Designing a minibinder for odorant-binding protein 5

The target is odorant-binding protein 5 from Crambidae.

Target sequence: MKLTLFPAFLLFTSILGLKDEHEENLKRWHMECFQETKVNPDLVLKLKMGNWQIKNKLLKEWILCVFNKYDLMSKEGVFKLDTAMSLVPSADRDMIEDYIDACLPKHIAEPLDIAWKYAKCYHVGAKDPINKNKRLHYMTLFY

Starting binder: EDRFEIDEAALRDNDGMSDAEQLRFRARQVARADAENGGPLSDDARWKLRLKYYEYLQFVAPQ

Computed backbone of the complex, before any changes:
């Protein structure tokens, strides 16, 4: 009796369920972090449109809050690489890890500043525009 | 002040808005709510109205 039919069916169903669940999680995290921070939602849309020149503490709090919901970054600003790699297919892990390492600040202790600088670098980074779409497909702040 | 809801008729008239169009649309809706209120909404009421539009336009409306 071949087990491949049962595991293949369960794996396919689980992948579809995880994708739908991730999209619903991201929606929920956005709304929860709006409630926690009270940031003007228009500012988040401006970030999505590429305007990272905004100076707003509540916006930095919203970013750290969303990263915390993701389990990508602790409230202290410590990045969780194992969580990040679990979200990335094996073929892309080396590329994405390089971007994460390049964007993580090395000498900043303040969690809001860590979250802001990392997020800006990850979403805007121009060092490799060819792979930008792959990068933003994984672990983006935006729906 | 919490009585201000999204304007579903205006949303139907503006289907398929880009992110930039959504920003302008939301600014217009806040201005209309201020006028209907007889003066500026409180900060909290304005925030709640913006959030209702964010939720609809980012997560519910067709892209």

All structures and outcomes here are computational predictions, judged at the binding interface rather than measured.

Will Phe59Ile let the binder engage the target more strongly? No, less strongly, the prediction says. Phe59, on the binder's third helix, lies against target Lys27, His30, Met31 and Tyr143, whereas the smaller isoleucine finds no lasting contact in this variant. Binder Gln58 also shifts its hydrogen bond from target Lys48 to Tyr143. The lost packing probably explains the decline, and the starting design remains the running best.

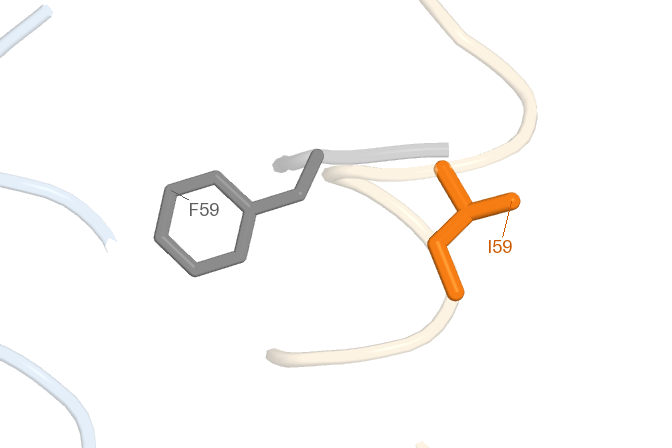
Binder Phe59Ile, with the old binder laid onto the new pose, the old side chain gray and the new one orange; target residues, blue in the close-ups, are too distant to appear here. In every panel, a dashed line is a polar contact in that particular model; only those that persist from model to model count as bonds in the text.

Is binding lost with Asp19Leu/Arg50Lys? No, it is predicted to be preserved. On the binder's second helix, Leu19 still touches target Leu45, Lys48 and Met49, but gives up the salt bridge to Lys48. On the third helix, Lys50 keeps arginine's contact with target Pro41 and salt bridge to Asp42. Retained packing and a conservative swap seem to suffice, but neither substitution is carried forward.

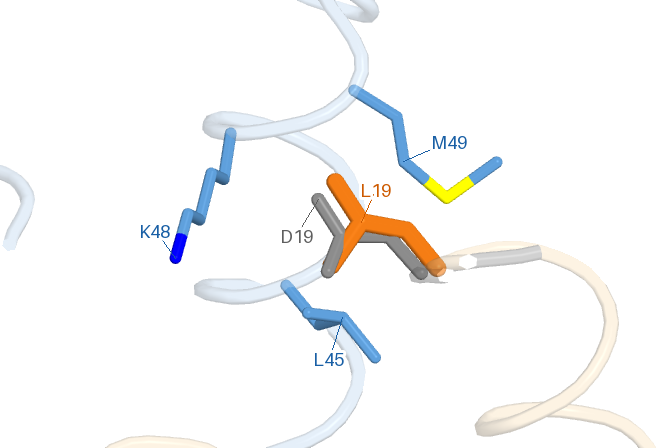
Binder Asp19Leu beside target Leu45, Lys48 and Met49.

Should the Leu51Glu variant bind worse than the running best? Yes, it is expected to bind far worse. Leu51, on the binder's third helix, nestles among target Met31, Phe34 and Pro41. Glutamate keeps only Met31 of these and hydrogen bonds to target Gln35. That bond apparently cannot repay the cost of lost packing and a charge beside a hydrophobic patch.

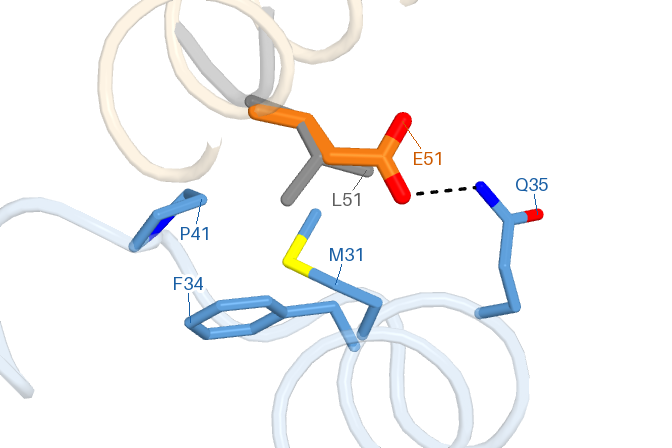
Binder Leu51Glu with target Met31, Phe34, Gln35 and Pro41.

Is this binder improved by Asp15Pro/Arg50Tyr? It appears not; predicted binding worsens. Binder position 15 is in a loop, with no stable target contact either way. Binder Tyr50 rests against target Asn40 and Asp42, losing arginine's salt bridge and Pro41 contact. Among other shifts, binder Trp47 parts from target Phe34, and binder Tyr54 from target Val44. The ring may unsettle its neighbours, though this trial cannot separate the substitutions.

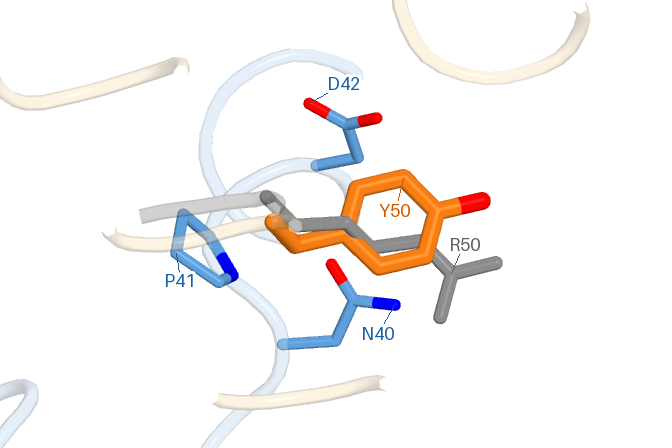
Binder Arg50Tyr with target Asn40, Pro41 and Asp42.

Is the Asp19Tyr variant worth pursuing for binding? No, it is modelled to bind worse. Tyrosine still meets target Leu45, Lys48 and Met49, with a hydrogen bond replacing the salt bridge to Lys48. Meanwhile binder Phe59 loses touch with target His30 and Tyr143, suggesting that the bulky ring fits at the expense of packing elsewhere.

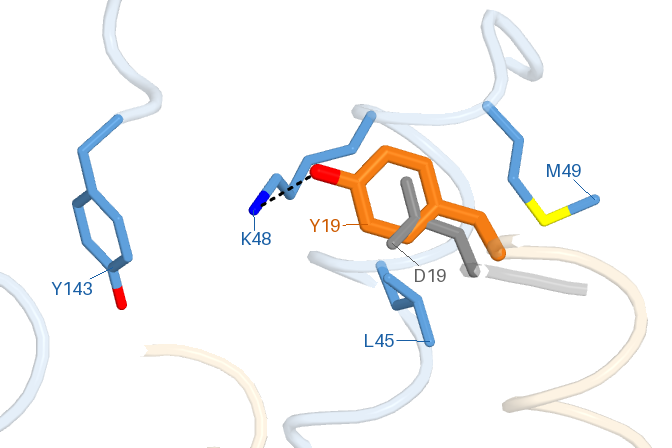
Binder Asp19Tyr with target Leu45, Lys48, Met49 and Tyr143.

Will Tyr54Gln/Gln58Glu let the binder engage the target more strongly? No, about as strongly, by prediction. Both positions are on the binder's third helix. Gln54 retains tyrosine's contacts with target Phe34 and Pro41, but loses Val44 and the hydrogen bond to His30. Binder Glu58 leaves target Lys48 and hydrogen bonds to His30, Tyr143 and, through its own backbone, Lys27. These new bonds may offset the losses. The pair is not kept.

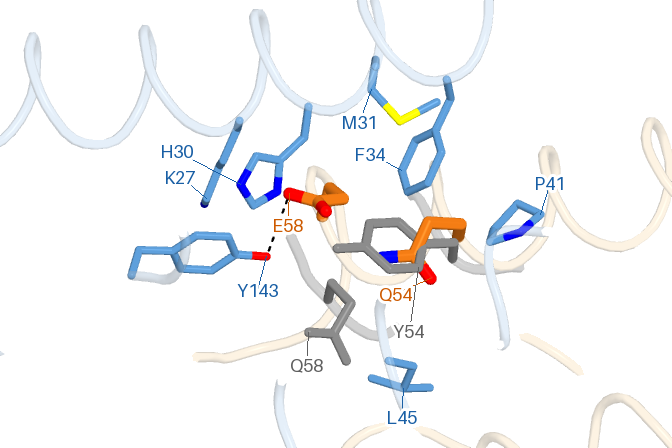
Binder Tyr54Gln/Gln58Glu with target residues including Lys27, His30, Phe34, Pro41 and Tyr143.

Is binding lost with Arg26Tyr/Trp47Arg? Yes, predicted binding declines sharply. Arg26, on the binder's second helix, forms a salt bridge with target Asp42. Trp47, on the third, lies against target Phe34, Gln35 and Lys38 and hydrogen bonds to the backbone of Lys38 and Val39. The variant cannot be placed reliably, so its contacts are unknown. Losing tryptophan's broad ring is a plausible cause, but is not tested alone.

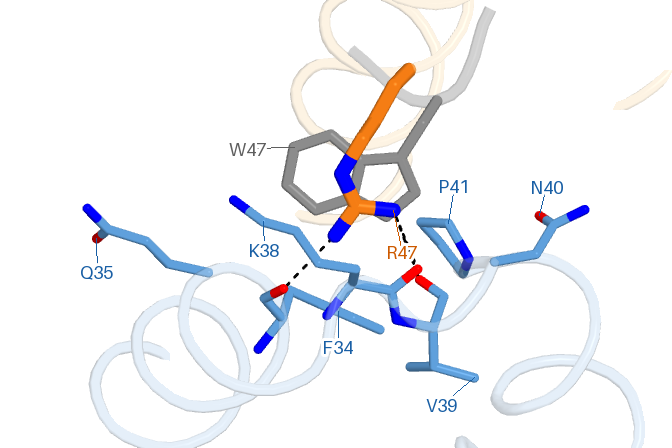
Binder Trp47Arg with target Phe34, Gln35, Lys38, Val39, Asn40 and Pro41.

Should the Arg26Glu/Tyr54Glu variant bind worse than the running best? Yes, the prediction is far worse, and no dependable bound arrangement emerges. The binder gives up the arginine paired with target Asp42 and the ring covering target Phe34, Pro41 and Val44. One glutamate might repel Asp42, while the other would bring a charge to a hydrophobic surface.

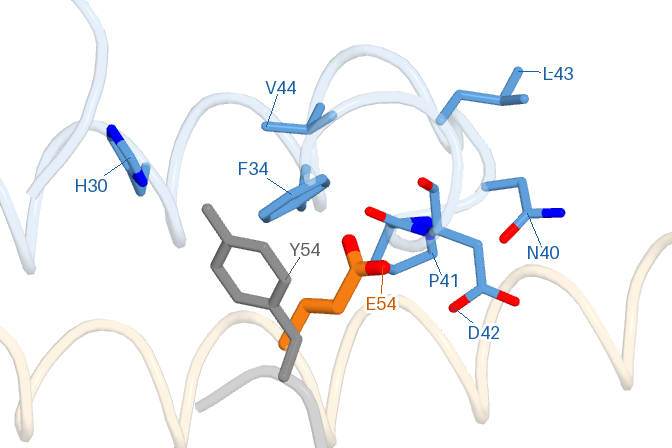
Binder Tyr54Glu, laid onto the earlier design's pose, with target residues including His30, Phe34, Pro41 and Val44.

Is this binder improved by Asp19Ser? It appears not; computed binding worsens. Serine still touches target Leu45 and Met49, but loses both the packing and the salt bridge with Lys48. Since leucine keeps that packing and is tolerated alongside Arg50Lys, reaching target Lys48 may matter more than carrying a negative charge.

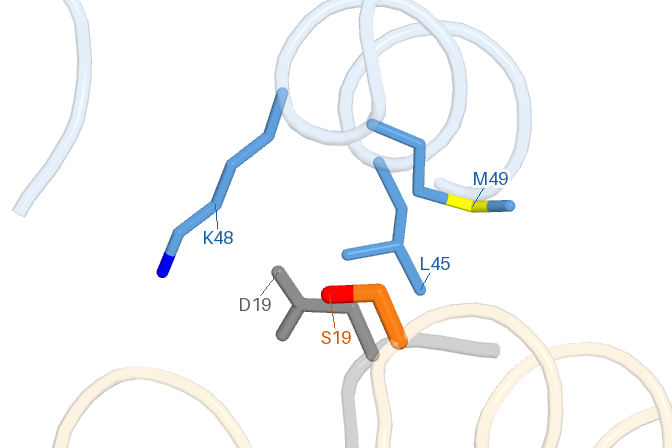
Binder Asp19Ser beside target Leu45, Lys48 and Met49.

Is the Lys52Tyr variant worth pursuing? Not for binding, which is predicted to be essentially unchanged. Although position 52 follows Leu51 on the binder's third helix, neither lysine nor tyrosine makes a consistent target contact there. Consecutive helical residues point in different directions, which probably explains the indifference. Lysine stays.

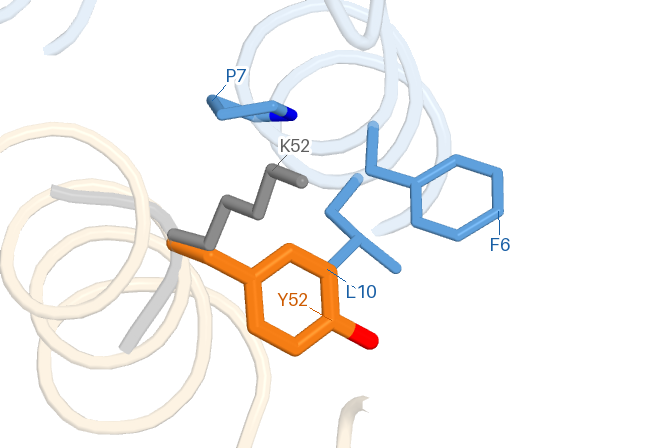
Binder Lys52Tyr, with the old binder laid onto the new pose, and target Phe6, Pro7 and Leu10.

Will Tyr54Trp let the binder engage the target more strongly? No, less strongly, as modelled. Tryptophan keeps the contacts with target Phe34, Pro41 and Val44 and adds Leu45, but drops the hydrogen bond to His30. Binder Gln58 also loses its bond to target Lys48, and binder Phe59 leaves target His30 and Tyr143. The larger ring seems to disrupt more than it adds.

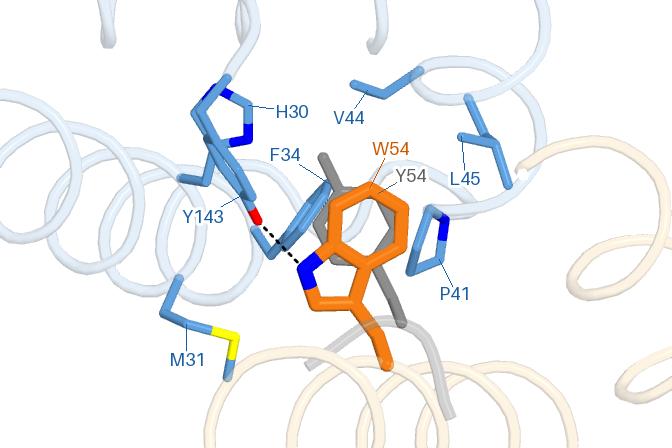
Binder Tyr54Trp with target residues including His30, Phe34, Pro41, Val44 and Leu45.

Is binding lost with Asp15Pro? No, a gain is predicted, and this variant becomes the running best. Neither residue holds a target contact from this binder loop, so the contacts do not explain the result. Proline restricts the backbone and may steady the loop ahead of the second helix. The result also points to Arg50Tyr as the likely liability in their earlier pairing.

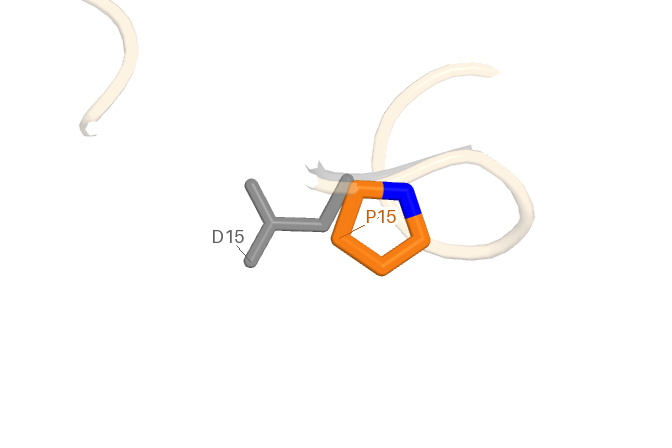
Binder Asp15Pro, with no target residue near enough to draw.

Should the Leu23Gly/Phe59Gln variant bind worse than the running best? Yes, it is expected to. Leu23, on the binder's second helix, sits against target Asp42, Leu45, Lys46 and Met49, while binder Phe59 meets target Lys27, His30 and Tyr143. Neither replacement maintains a contact, and binder Asp19 loses its hold on target Leu45 and Lys48. Lost packing at either site could be responsible, and glycine may also loosen the helix.

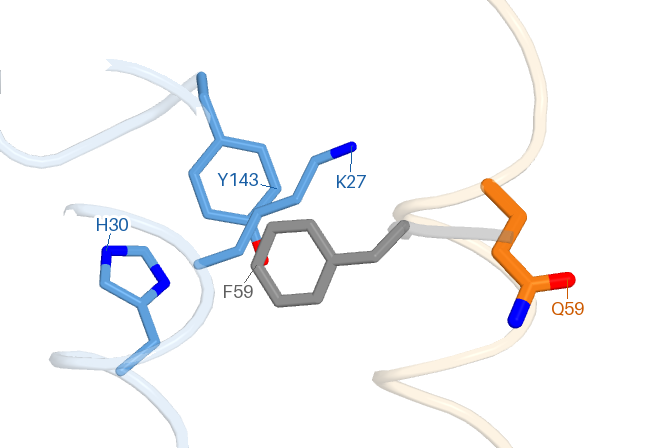
Binder Phe59Gln with target Lys27, His30 and Tyr143.

Is this binder improved by Ala20Leu/Gln22Glu? It appears not; modelled binding worsens. On the binder's second helix, Ala20 only grazes target Met49, and Gln22 only grazes target Leu45. Both replacements settle more fully against those same partners. The contacts do not account for the decline, a reminder that added packing need not improve a design.

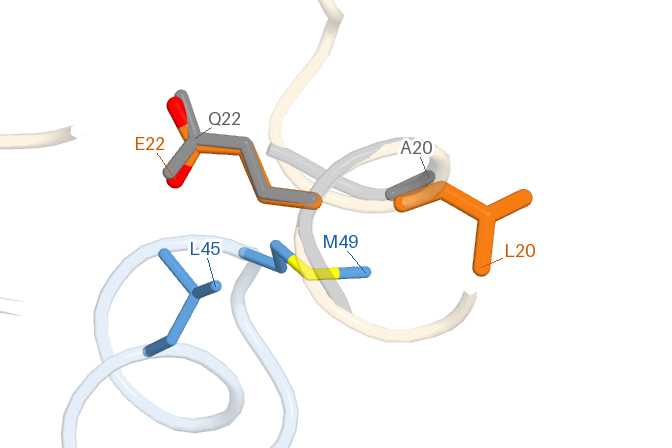
Binder Ala20Leu/Gln22Glu beside target Leu45 and Met49.

Is the Leu51Gln/Gln58Lys variant worth pursuing for binding? No, it is predicted to bind far worse, and its placement on the target is uncertain. Glutamine puts a polar group where leucine meets target Met31, Phe34 and Pro41, echoing Leu51Glu. Lysine replaces a hydrogen-bond partner of target Lys48 with a like charge. Either could contribute.

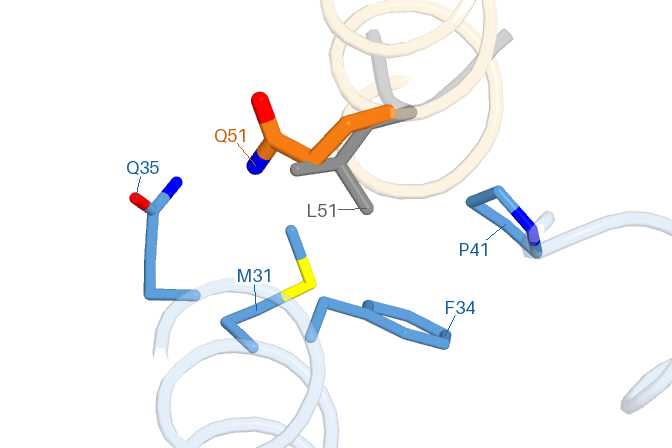
Binder Leu51Gln with target Met31, Phe34, Gln35 and Pro41.

Will Arg50Ser let the binder engage the target more strongly? No, it is expected to engage about as strongly. Serine preserves the contact with target Pro41 and loses the salt bridge to Asp42, so that bridge seems dispensable. Arginine, lysine and serine all touch Pro41, whereas the tyrosine tried here does not. The running best keeps arginine.

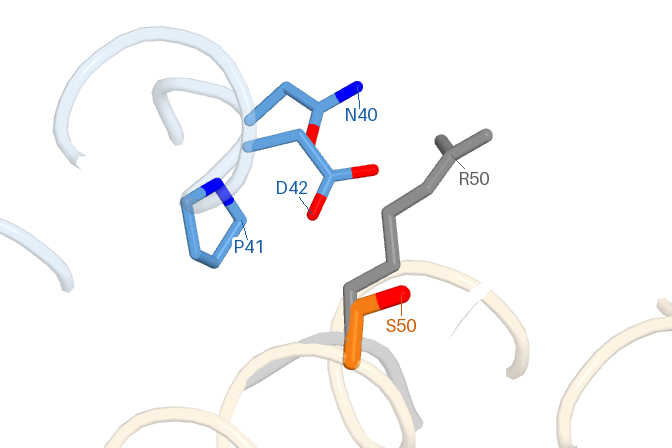
Binder Arg50Ser with target Asn40, Pro41 and Asp42.

Is binding lost with Arg26Val/Phe59Ile? No, computed binding improves, and both substitutions join Asp15Pro in the running best. Binder Val26 gives up the salt bridge and merely brushes target Asp42. Binder Ile59 rests on target Lys27 and Met31, where phenylalanine meets Lys27, His30 and Tyr143. In the first trial, isoleucine finds no such foothold, so its effect appears to depend on the surrounding design. Neither substitution can take the credit alone.

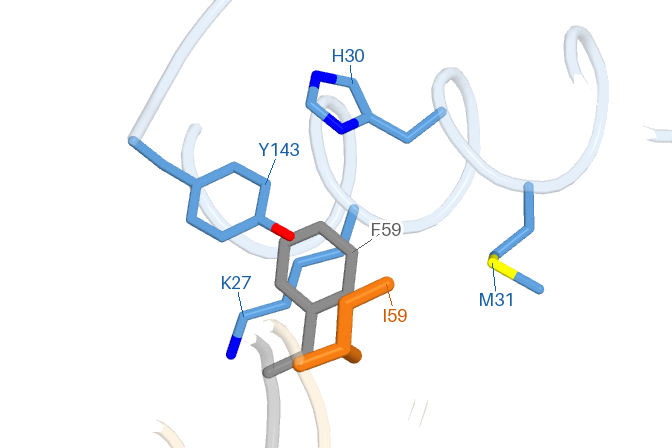
Binder Phe59Ile with target Lys27, His30, Met31 and Tyr143.

Should the Tyr54Asp variant bind worse than the running best? Yes, far worse in the prediction, with no trustworthy placement on the target. Tyrosine hydrogen bonds to target His30 and covers Phe34, Pro41 and Val44. Aspartate is probably too short to do the same, and its charge is costly to bury. Neutral glutamine is tolerated here alongside Gln58Glu, which fits that reading.

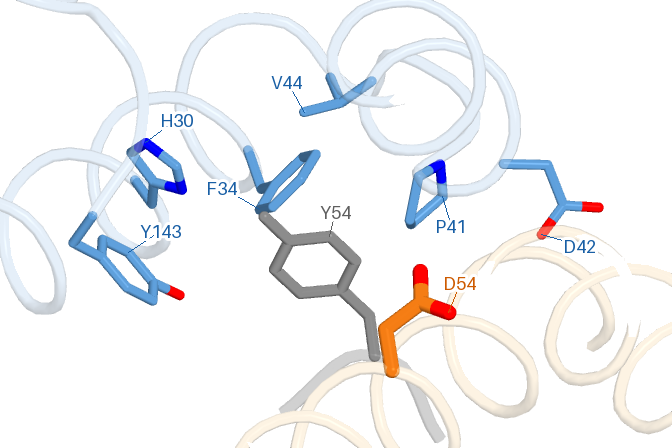
Binder Tyr54Asp, laid onto the earlier design's pose, with target residues including His30, Phe34, Pro41 and Val44.

Is this binder improved by Val26His? It appears not; predicted binding hardly changes. Histidine forms a hydrogen bond to target Asp42, which valine scarcely reaches. As at binder position 50, a polar link to this aspartate seems to add little, perhaps because water serves it equally well. Valine stays.

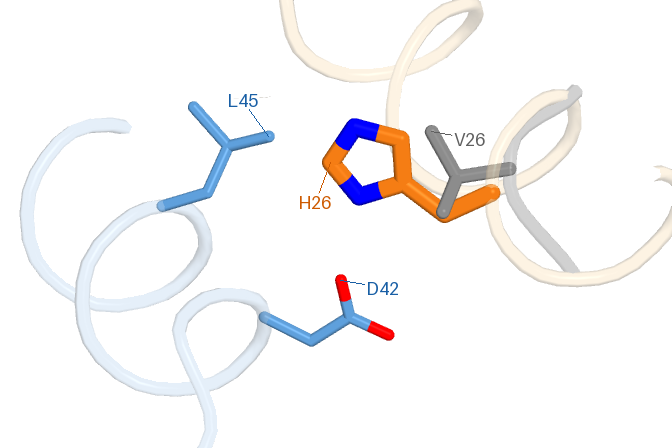
Binder Val26His beside target Asp42 and Leu45.

The best design overall carries Asp15Pro/Arg26Val/Phe59Ile. Its interface is modelled with confidence, and it is predicted to bind far better than the starting design.

Final binder: EDRFEIDEAALRDNPGMSDAEQLRFVARQVARADAENGGPLSDDARWKLRLKYYEYLQIVAPQ

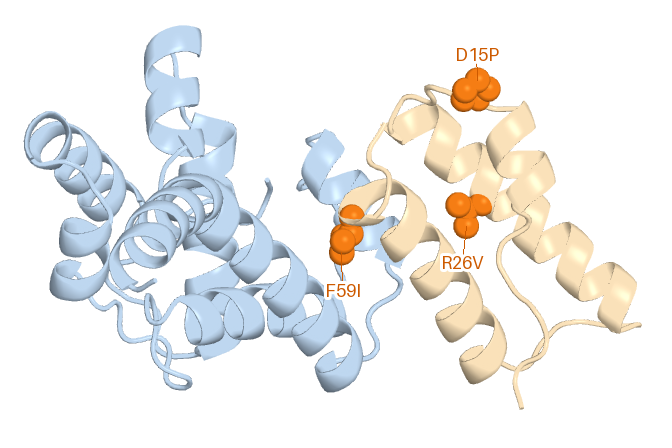
The whole final complex, with the target pale blue, the binder pale orange and the side chains that differ from the start as orange spheres.

For this target, the predictions favor a binder that covers the hydrophobic surface of target Met31, Phe34, Pro41 and Val44. The binder's third helix does this with a nonpolar Leu51, a Tyr54 that also hydrogen bonds to target His30, and a Trp47 that combines ring packing with bonds to the target backbone. On the second helix, binder Leu23 and Asp19 cover target Leu45 and Met49, with position 19 apparently best served by a medium-sized side chain that reaches target Lys48. Binder Gln58 adds a polar link to that same lysine. The evidence for binder Trp47, Leu23 and Gln58 comes only from contacts and paired substitutions.

The predictions also favor proline at binder loop position 15 and, in that setting, Val26 together with Ile59. Individual salt bridges to target Asp42 appear optional. Most clearly disfavored are acidic residues at binder positions 51 and 54. Also best avoided are tryptophan at 54, serine or tyrosine at 19, probably tyrosine at 50, the Ala20Leu/Gln22Glu pair, and stripping the hydrophobic side chains from 23 and 59 together.